Substitutions in a minibinder against an elongation factor Tu-like protein

The target is an elongation factor Tu-like protein from Propionibacteriales.

Target sequence: MTSMGKFIFEIRDAFDPLDGYEGDVTLAGVRVDYDGDSLAVGDTLLVPVSGGRTVRSTVAQFPLTSFTDRDLRAISVVGVTAADVLIGSRAERATD

Starting binder sequence: HIKKLIKRIGYNFYIYFKIMGVGKKKAEKKLKEVEEAVEKIYEKYGLSEKLLLKIAELAFDEVAKDKKKIGITKKGFEKLLEKIVKKVLSQ

In silico complex, binder last:
């Protein structure tokens, strides 16, 4: 039962957005658990960082267009930098 | 116009390579090779932007479905694009 969809994303890489793209960092990785509602621009994504903390970031852009592999995602967010992101960690949509 | 589309095509491949664990320097090299190959095919066959995008999406699907293709060379990628262009244009 969900009123707001679950979205869990395993971060495989994090890098500065390429020229012409939005956000403070592009998170590249794989969806690992989700249900009906898609992640959207403006949603809050909880991103694990060094020191055991989690940072609230705002989804700014989806740089990938379309793929046959439905679980591959790139998510550009505001509020965290590439240097702080823990590669291999899992980001989650905040349910507030 | 066309340079924006080619950059977008290259970025899709770059992100894929990064997700698959390709190092930054190698992924950047592959990005440039993809852009150059796509531009070559665009000019050689006088493709419309719509058709170029379709061909690039088909090429991406071919690379993404076979993990061995992560190591594809510039020449190998050019040959893949050529094969797809010829298939599409022969329909």
């Amino acid at each position: 039962m969900t009123s707001m969809g679950k979205f869990i994303f395993e971060i495989r890489d994090a890098f500065d957005p390429l020229d012409g793209y939005e956000g403070d960092v592009t998170l590249a990785g794989v969806r690992v658990d989700y249900d009906g509602d898609s992640l959207a621009v403006g949603d809050t994504l909880l991103v694990p960082v060094s020191g055991g903390r989690t940072v609230r970031s705002t989804v700014a852009q989806f740089p990938l267009t379309s793929f046959t592999d439905r679980d591959l995602r790139a998510i550009s967010v505001v509020g965290v930098t590439a240097a702080d992101v823990l590669i291999g960690s899992r980001a989650e949509r905040a349910t507030d | 116009h066309i340079k924006k589309l080619i950059k977008r095509i290259g970025y899709n491949f770059y992100i894929y390579f990064k997700i698959m664990g390709v190092g930054k320097k190698k992924a950047e090299k592959k990005l440039k090779e993809v852009e150059e190959a796509v531009e070559k095919i665009y000019e050689k066959y006088g493709l419309s932007e719509k058709l170029l995008l379709k061909i690039a999406e088909l090429a991406f699907d071919e690379v993404a479905k076979d993990k061995k293709k992560i190591g594809i060379t510039k020449k190998g990628f050019e040959k893949l694009l050529e094969k797809i262009v010829k298939k599409v244009l022969s329909q």

All structures and changes in binding here are computed, not measured.

Candidate 1. R to T at position 8, I to G at position 19 and F to Y at position 60 — predicted call: worse. In the starting binder, the first parent sequence, R8 lies against target T65, I19 against target A28, G29 and L72, and F60 against target F67. The candidate has no reliable placement. Glycine removes a hydrophobic contact and tends to loosen helices, but any of the three could be responsible.

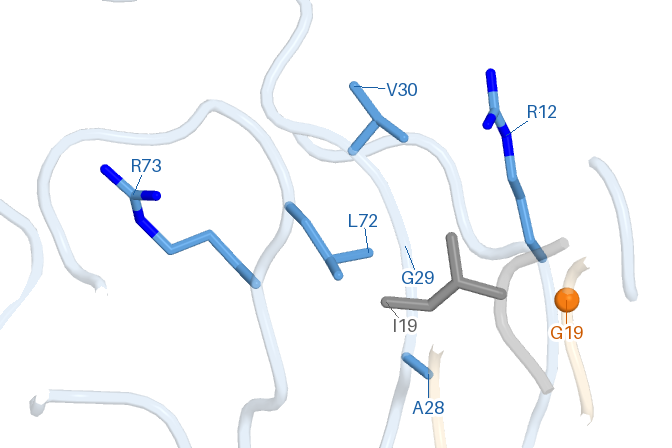
I to G at position 19 near target A28, G29 and L72, with the old side chain gray, the new one orange and target residues blue. Here and below, any dashes link polar atoms that lie close in one sampled model; the discussion ignores those that don't recur across predictions.

Candidate 2. Per the model, Y to K at position 11 with K to I at position 18 probably lowers affinity. Binder Y11 rests on target L18, Y21 and P63, while binder K18 forms a salt bridge with target D13. No dependable complex emerges, plausibly because one substitution puts charge on a nonpolar patch and the other removes a charge pair.

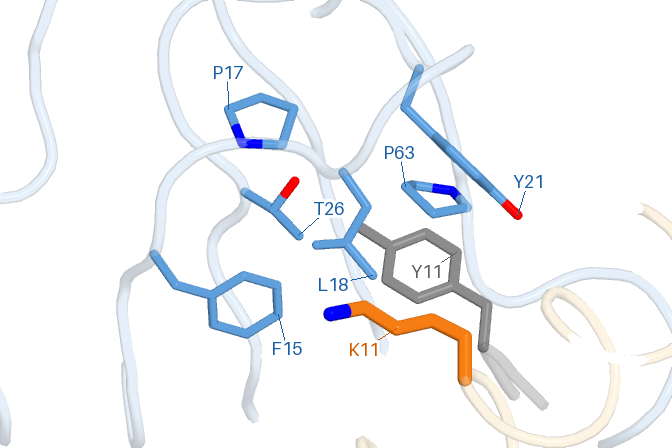
Y to K at position 11, with target L18, Y21 and P63.

Candidate 3. Y to I at position 14 and Y to R at position 16: predicted binding deteriorates versus the parent sequence. Binder Y14 covers target F15 and L18, and binder Y16 meets target L72. Losing both rings may uncover these hydrophobic residues, though the new geometry is too uncertain to tell.

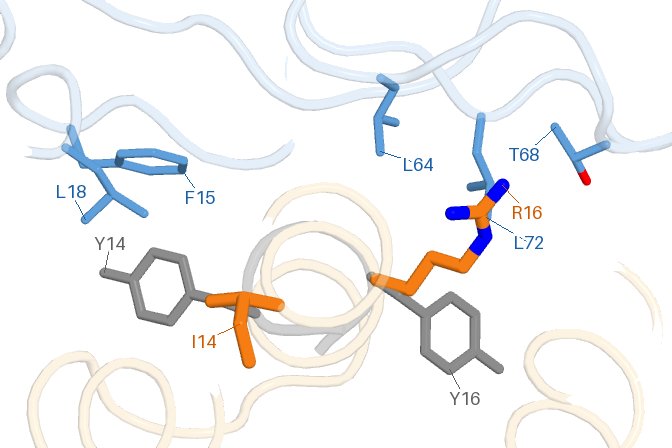
Y to I at position 14 and Y to R at position 16, with target F15, L18 and L72.

Candidate 4. Compared with the parent sequence, the binder carrying I to W at position 19 and F to V at position 60 shows a predicted loss of affinity. The model cannot place it with confidence. Tryptophan may be too large beside target A28 and G29, and valine too short to replace the ring against target F67.

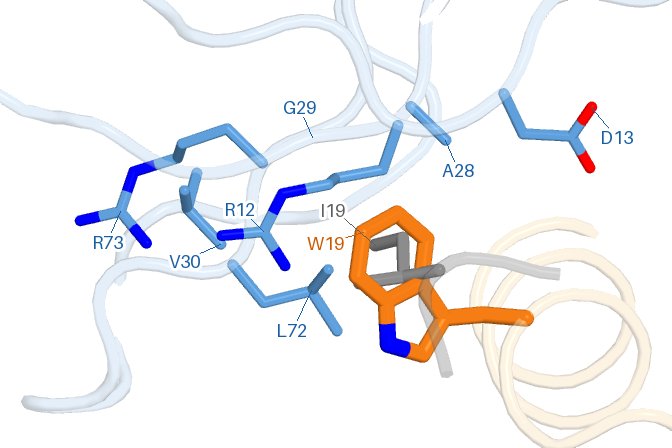
I to W at position 19, with target A28, G29 and L72.

Candidate 5. With Y to V at position 14 and D to P at position 61, the binder likely ranks below the parent sequence. Its position on the target is unresolved. Valine offers target F15 and L18 less surface, and proline may distort the binder's third helix, where D61 meets target T68.

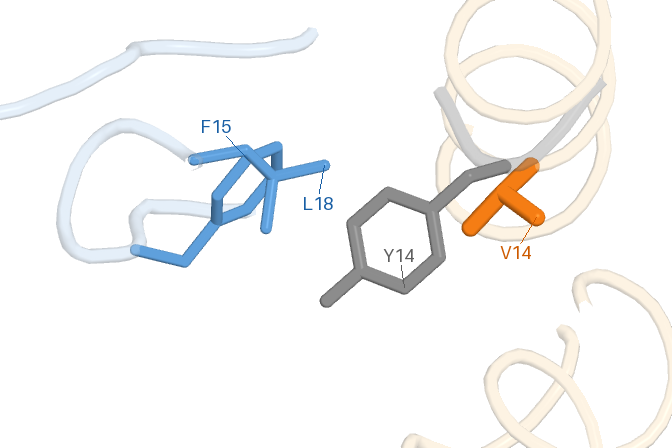
Y to V at position 14, with target F15 and L18.

Candidate 6. With A to V at position 64 in place, the target is predicted to be engaged better than by the parent sequence. The alanine has no consistent contact, whereas valine just reaches target L72. This small hydrophobic addition may explain the gain, although binder R8 loses target T65 and binder Y14 loses target L18. This candidate becomes the parent sequence.

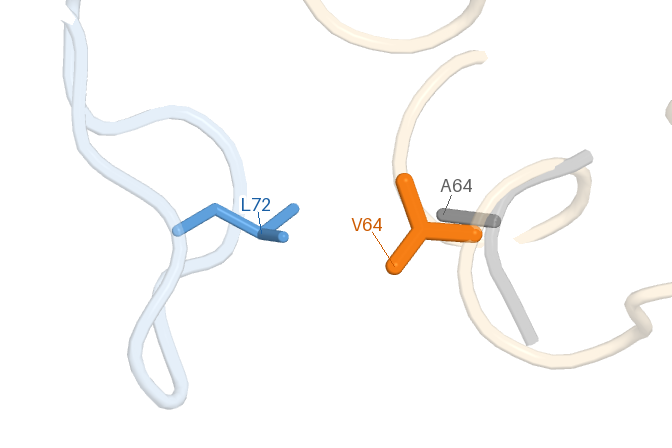
A to V at position 64, with target L72.

Candidate 7. Y to R at position 11 and N to F at position 12 — predicted call: far worse. In the parent sequence, Y11 hydrogen-bonds to the backbone of target L18, and N12 to both the side chain and backbone of target T65. Phenylalanine's side chain cannot make such bonds, and arginine brings charge to a largely nonpolar patch. No credible complex results.

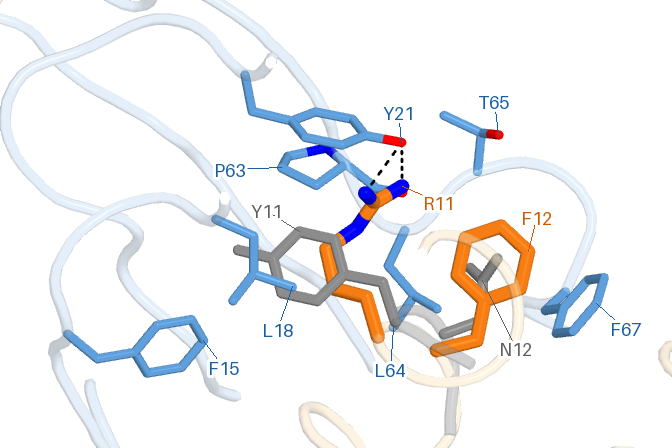
Y to R at position 11 and N to F at position 12, with target L18, Y21, L64 and T65.

Candidate 8. Per the model, R to K at position 8 with Y to Q at position 11 probably leaves affinity about the same. Binder K8 grazes target Y21 and T65, where R8 grazes only Y21. Binder Q11 gives up target F15, P63 and the backbone bond to L18, but stays against L18 and Y21 and hydrogen-bonds to Y21 and the D19 backbone. Binder Y14 also regains target L18. These contacts may compensate for the ring. Neither substitution is kept.

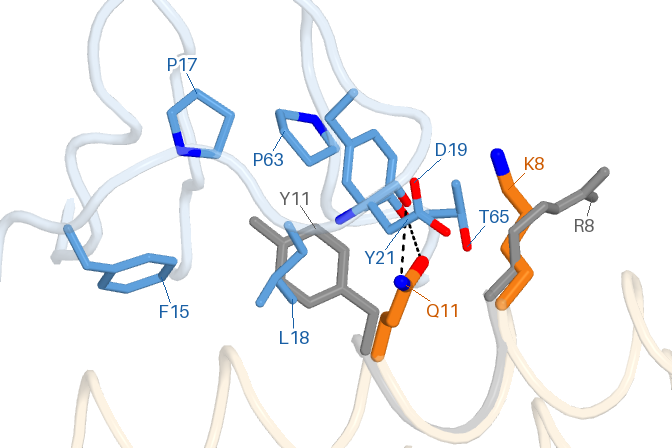
Y to Q at position 11 and R to K at position 8, with target L18, D19, Y21 and T65.

Candidate 9. I to M at position 19 and D to L at position 61: computed binding weakens relative to the parent sequence. No arrangement is reliable. Flexible methionine may fit target A28, G29 and L72 less snugly, while leucine replaces a light polar contact with target T68 by a purely nonpolar group.

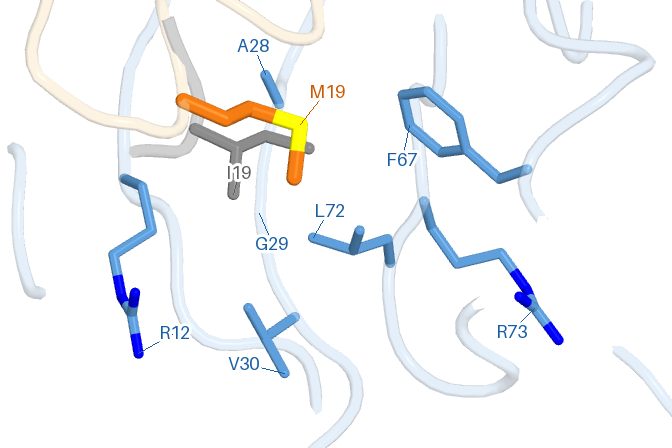
I to M at position 19, with target A28, G29 and L72.

Candidate 10. Against the parent sequence, the binder carrying I to F at position 19 and V to F at position 64 shows a large predicted loss of affinity. Both original side chains reach target L72, so two rings may crowd the same spot. Without a trustworthy structure, this remains an inference.

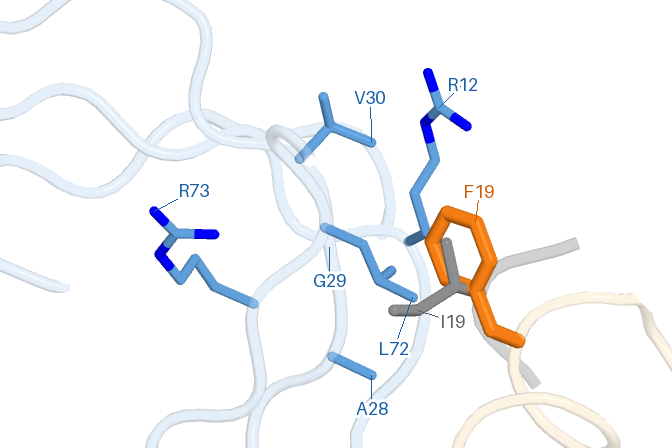
I to F at position 19, with target A28, G29 and L72.

Candidate 11. With G to A at position 10 and D to N at position 61, the binder likely ranks above the parent sequence. Binder N61 rests against target T68 and hydrogen-bonds to it, where D61 only brushes it. Binder N12 and F60 gain contact with target S66, while binder N12 and E57 lose target F67. Position 10 stays off the target, but alanine may steady the first helix, so the credit cannot be assigned. Both substitutions carry forward.

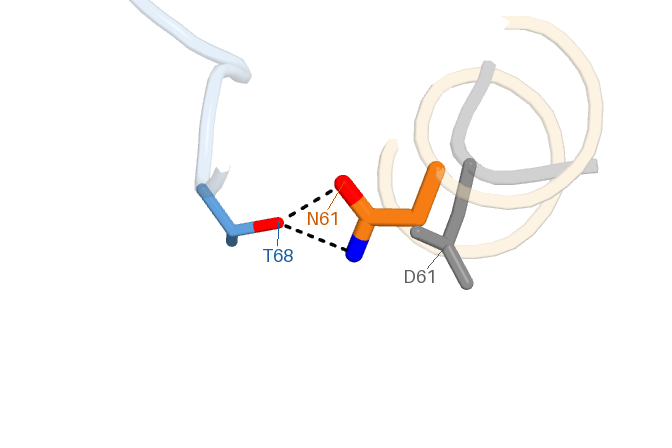
D to N at position 61, with target T68.

Candidate 12. With Y to L at position 14 in place, the model expects poorer engagement than with the parent sequence. Binder Y14 lies against target F15, while leucine makes no lasting contact. Binder N12 also loses its hydrogen bond to target S66, though the backbone of binder I19 gains one to target R12. This lone substitution suggests that the ring's reach matters, consistent with candidates 3 and 5.

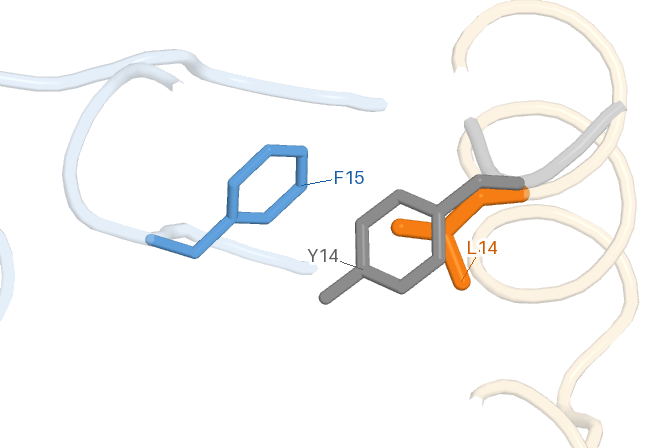
Y to L at position 14, with target F15.

Candidate 13. H to S at position 1, K to M at position 7 and I to V at position 55 — predicted call: better. None of these positions touches the target consistently before or after, so the contacts do not explain the gain. All three enter the parent sequence.

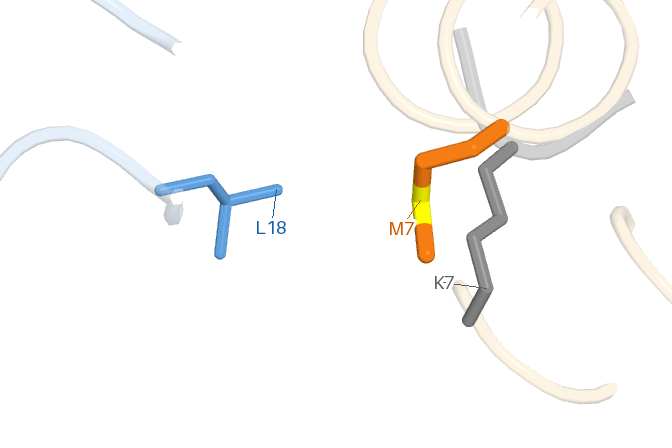
K to M at position 7, with target L18.

Candidate 14. Per the model, A to G at position 56 with E to D at position 82 probably does not alter affinity. Neither position has a stable target contact in either form. Binder M7 now meets target L18, without an evident benefit. The parent sequence stays as it is.

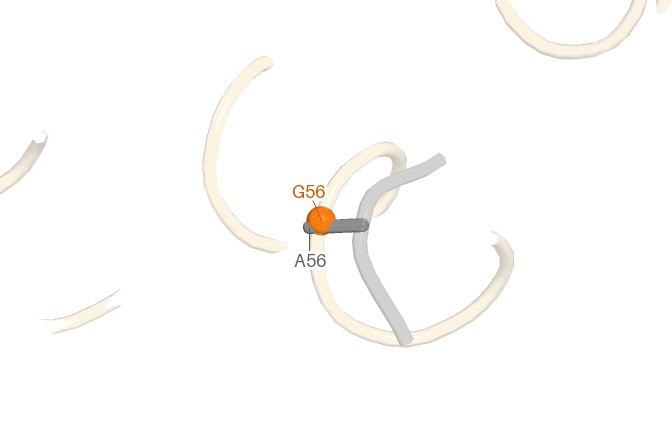
A to G at position 56, with no target residue close enough to draw.

Candidate 15. Y to E at position 11 and N to R at position 12: predicted binding falls far below that of the parent sequence. The model finds no convincing complex. Glutamate puts charge beside target L18 and Y21, and arginine is probably too long to reproduce the hydrogen bonds from binder N12 to target T65 and S66.

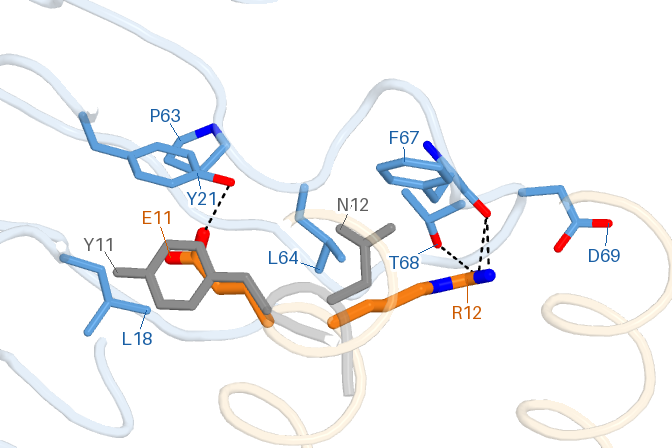
Y to E at position 11 and N to R at position 12, with target L18, Y21 and L64.

Candidate 16. Relative to the parent sequence, the binder carrying F to I at position 60 and V to I at position 64 loses predicted affinity. Binder position 60 shifts from target S66 to F67, position 64 adds F67 to its L72 contact, and binder I19 loses target R12. The added hydrophobic contact may not make up for losing the ring at position 60.

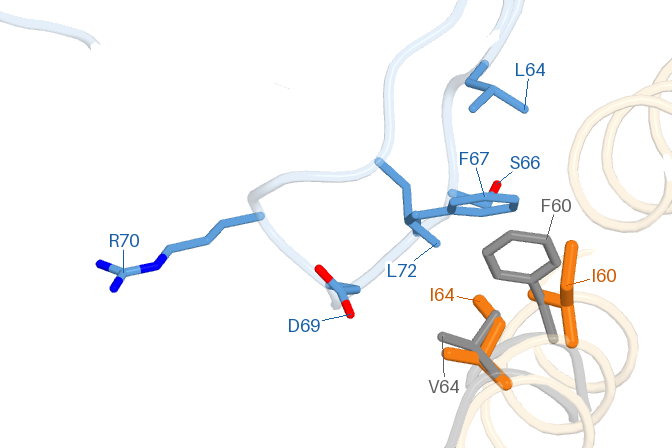
F to I at position 60 and V to I at position 64, with target S66, F67 and L72.

Candidate 17. With K to R at position 18 and K to H at position 65, the binder likely outranks the parent sequence. Binder R18 keeps lysine's salt bridge with target D13 and its contact with target F15. Binder H65 hydrogen-bonds to target D69, where K65 has no regular partner, and binder N61 trades close packing with target T68 for a bond to the F67 backbone. Histidine's bond is a plausible contributor but is not tested alone. Both substitutions are kept.

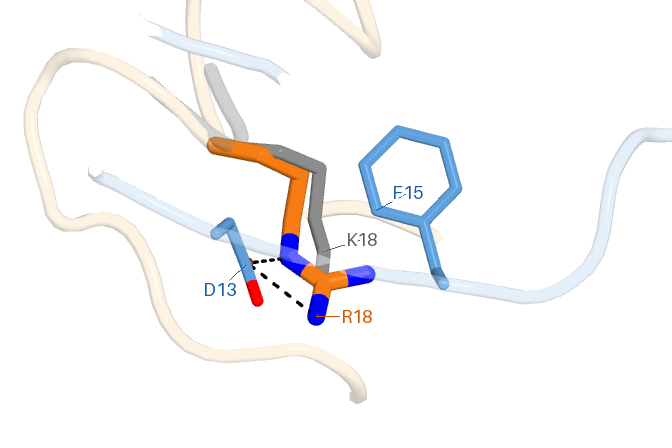
K to R at position 18, with target D13 and F15.

Candidate 18. With R to I at position 18 and F to L at position 60 in place, the target is predicted to be engaged far worse than by the parent sequence. The binding mode is undetermined. As in candidate 2, isoleucine cannot pair with target D13, and leucine also removes the ring from target L64 and S66.

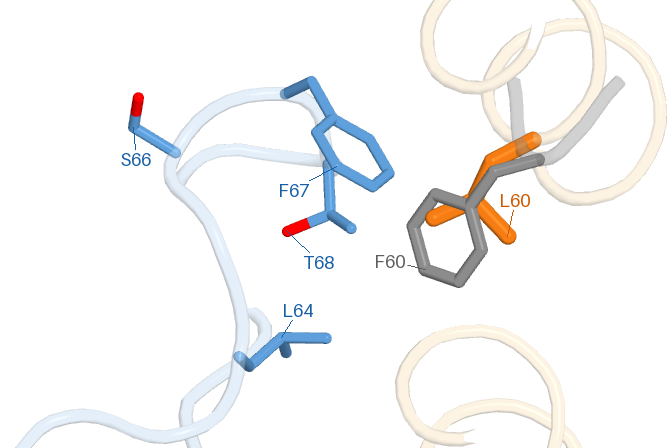
F to L at position 60, with target L64 and S66.

Candidate 19. R to Q at position 8 and R to K at position 18 — predicted call: better. Where binder R8 only skims target Y21, Q8 nestles against target Y21 and T65, hydrogen-bonding to both and to the P63 backbone. The restored K18 keeps the salt bridge with target D13. Binder Y16 gains a hydrogen bond to target R70, and binder N61 and V64 pick up packing with target T68. Glutamine's network is the likelier cause, though not isolated. Both substitutions are kept.

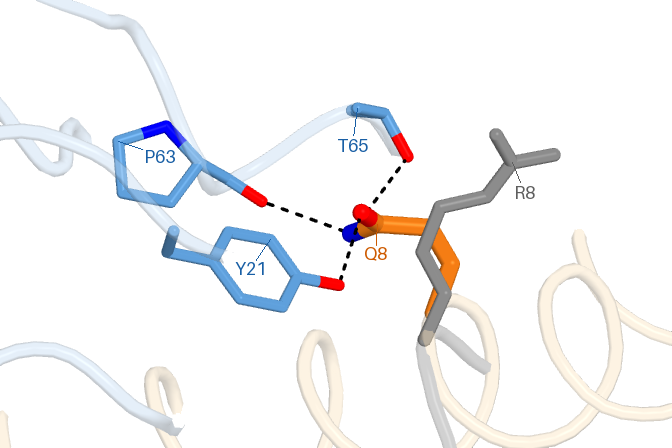
R to Q at position 8, with target Y21, P63 and T65.

Candidate 19 is the best design overall, predicted to bind far better than the start and with a confidently modelled interface. It differs from the start at binder S1, M7, Q8, A10, V55, N61, V64 and H65.

Final binder sequence: SIKKLIMQIAYNFYIYFKIMGVGKKKAEKKLKEVEEAVEKIYEKYGLSEKLLLKVAELAFNEVVHDKKKIGITKKGFEKLLEKIVKKVLSQ

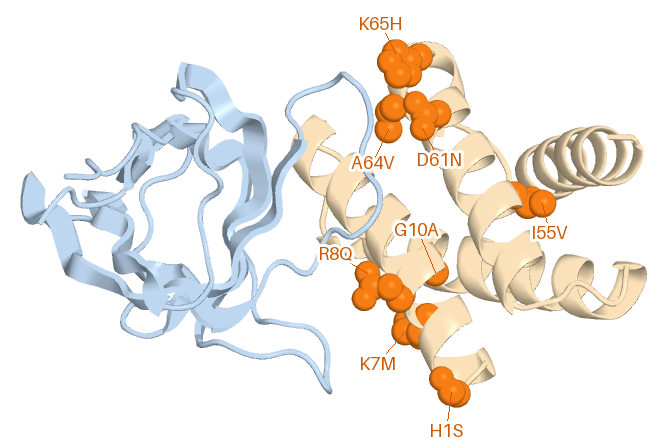
The final complex, with the target pale blue, the binder pale orange and side chains that differ from the start as orange spheres.

The predictions favor an interface carried by the binder's first and third helices. On the first, they favor neutral amides at positions 8 and 12 to hydrogen-bond with the target loop from P63 to S66. Tyrosine suits position 11 against target L18 and Y21, with glutamine tolerated alongside K8. Target F15 is best met by a ring at position 14, and target D13 by lysine or arginine at position 18. Binder I19 covers target A28, G29 and L72, Y16 reaches target R70 and L72, and I15, never varied, sits against target P63, L64 and A74.

On the third helix, the predictions favor phenylalanine at position 60, valine at 64 near target L72, and hydrogen-bonding side chains at 61 and 65, toward target T68 and D69.

They disfavor charge at position 11, bulk at 12, aliphatic residues at 14, loss of the positive charge at 18, enlarging V64, and every replacement tried for I19 or F60. Most of these preferences come from combined substitutions; only the gain from V64 and the loss from L14 are seen in isolation.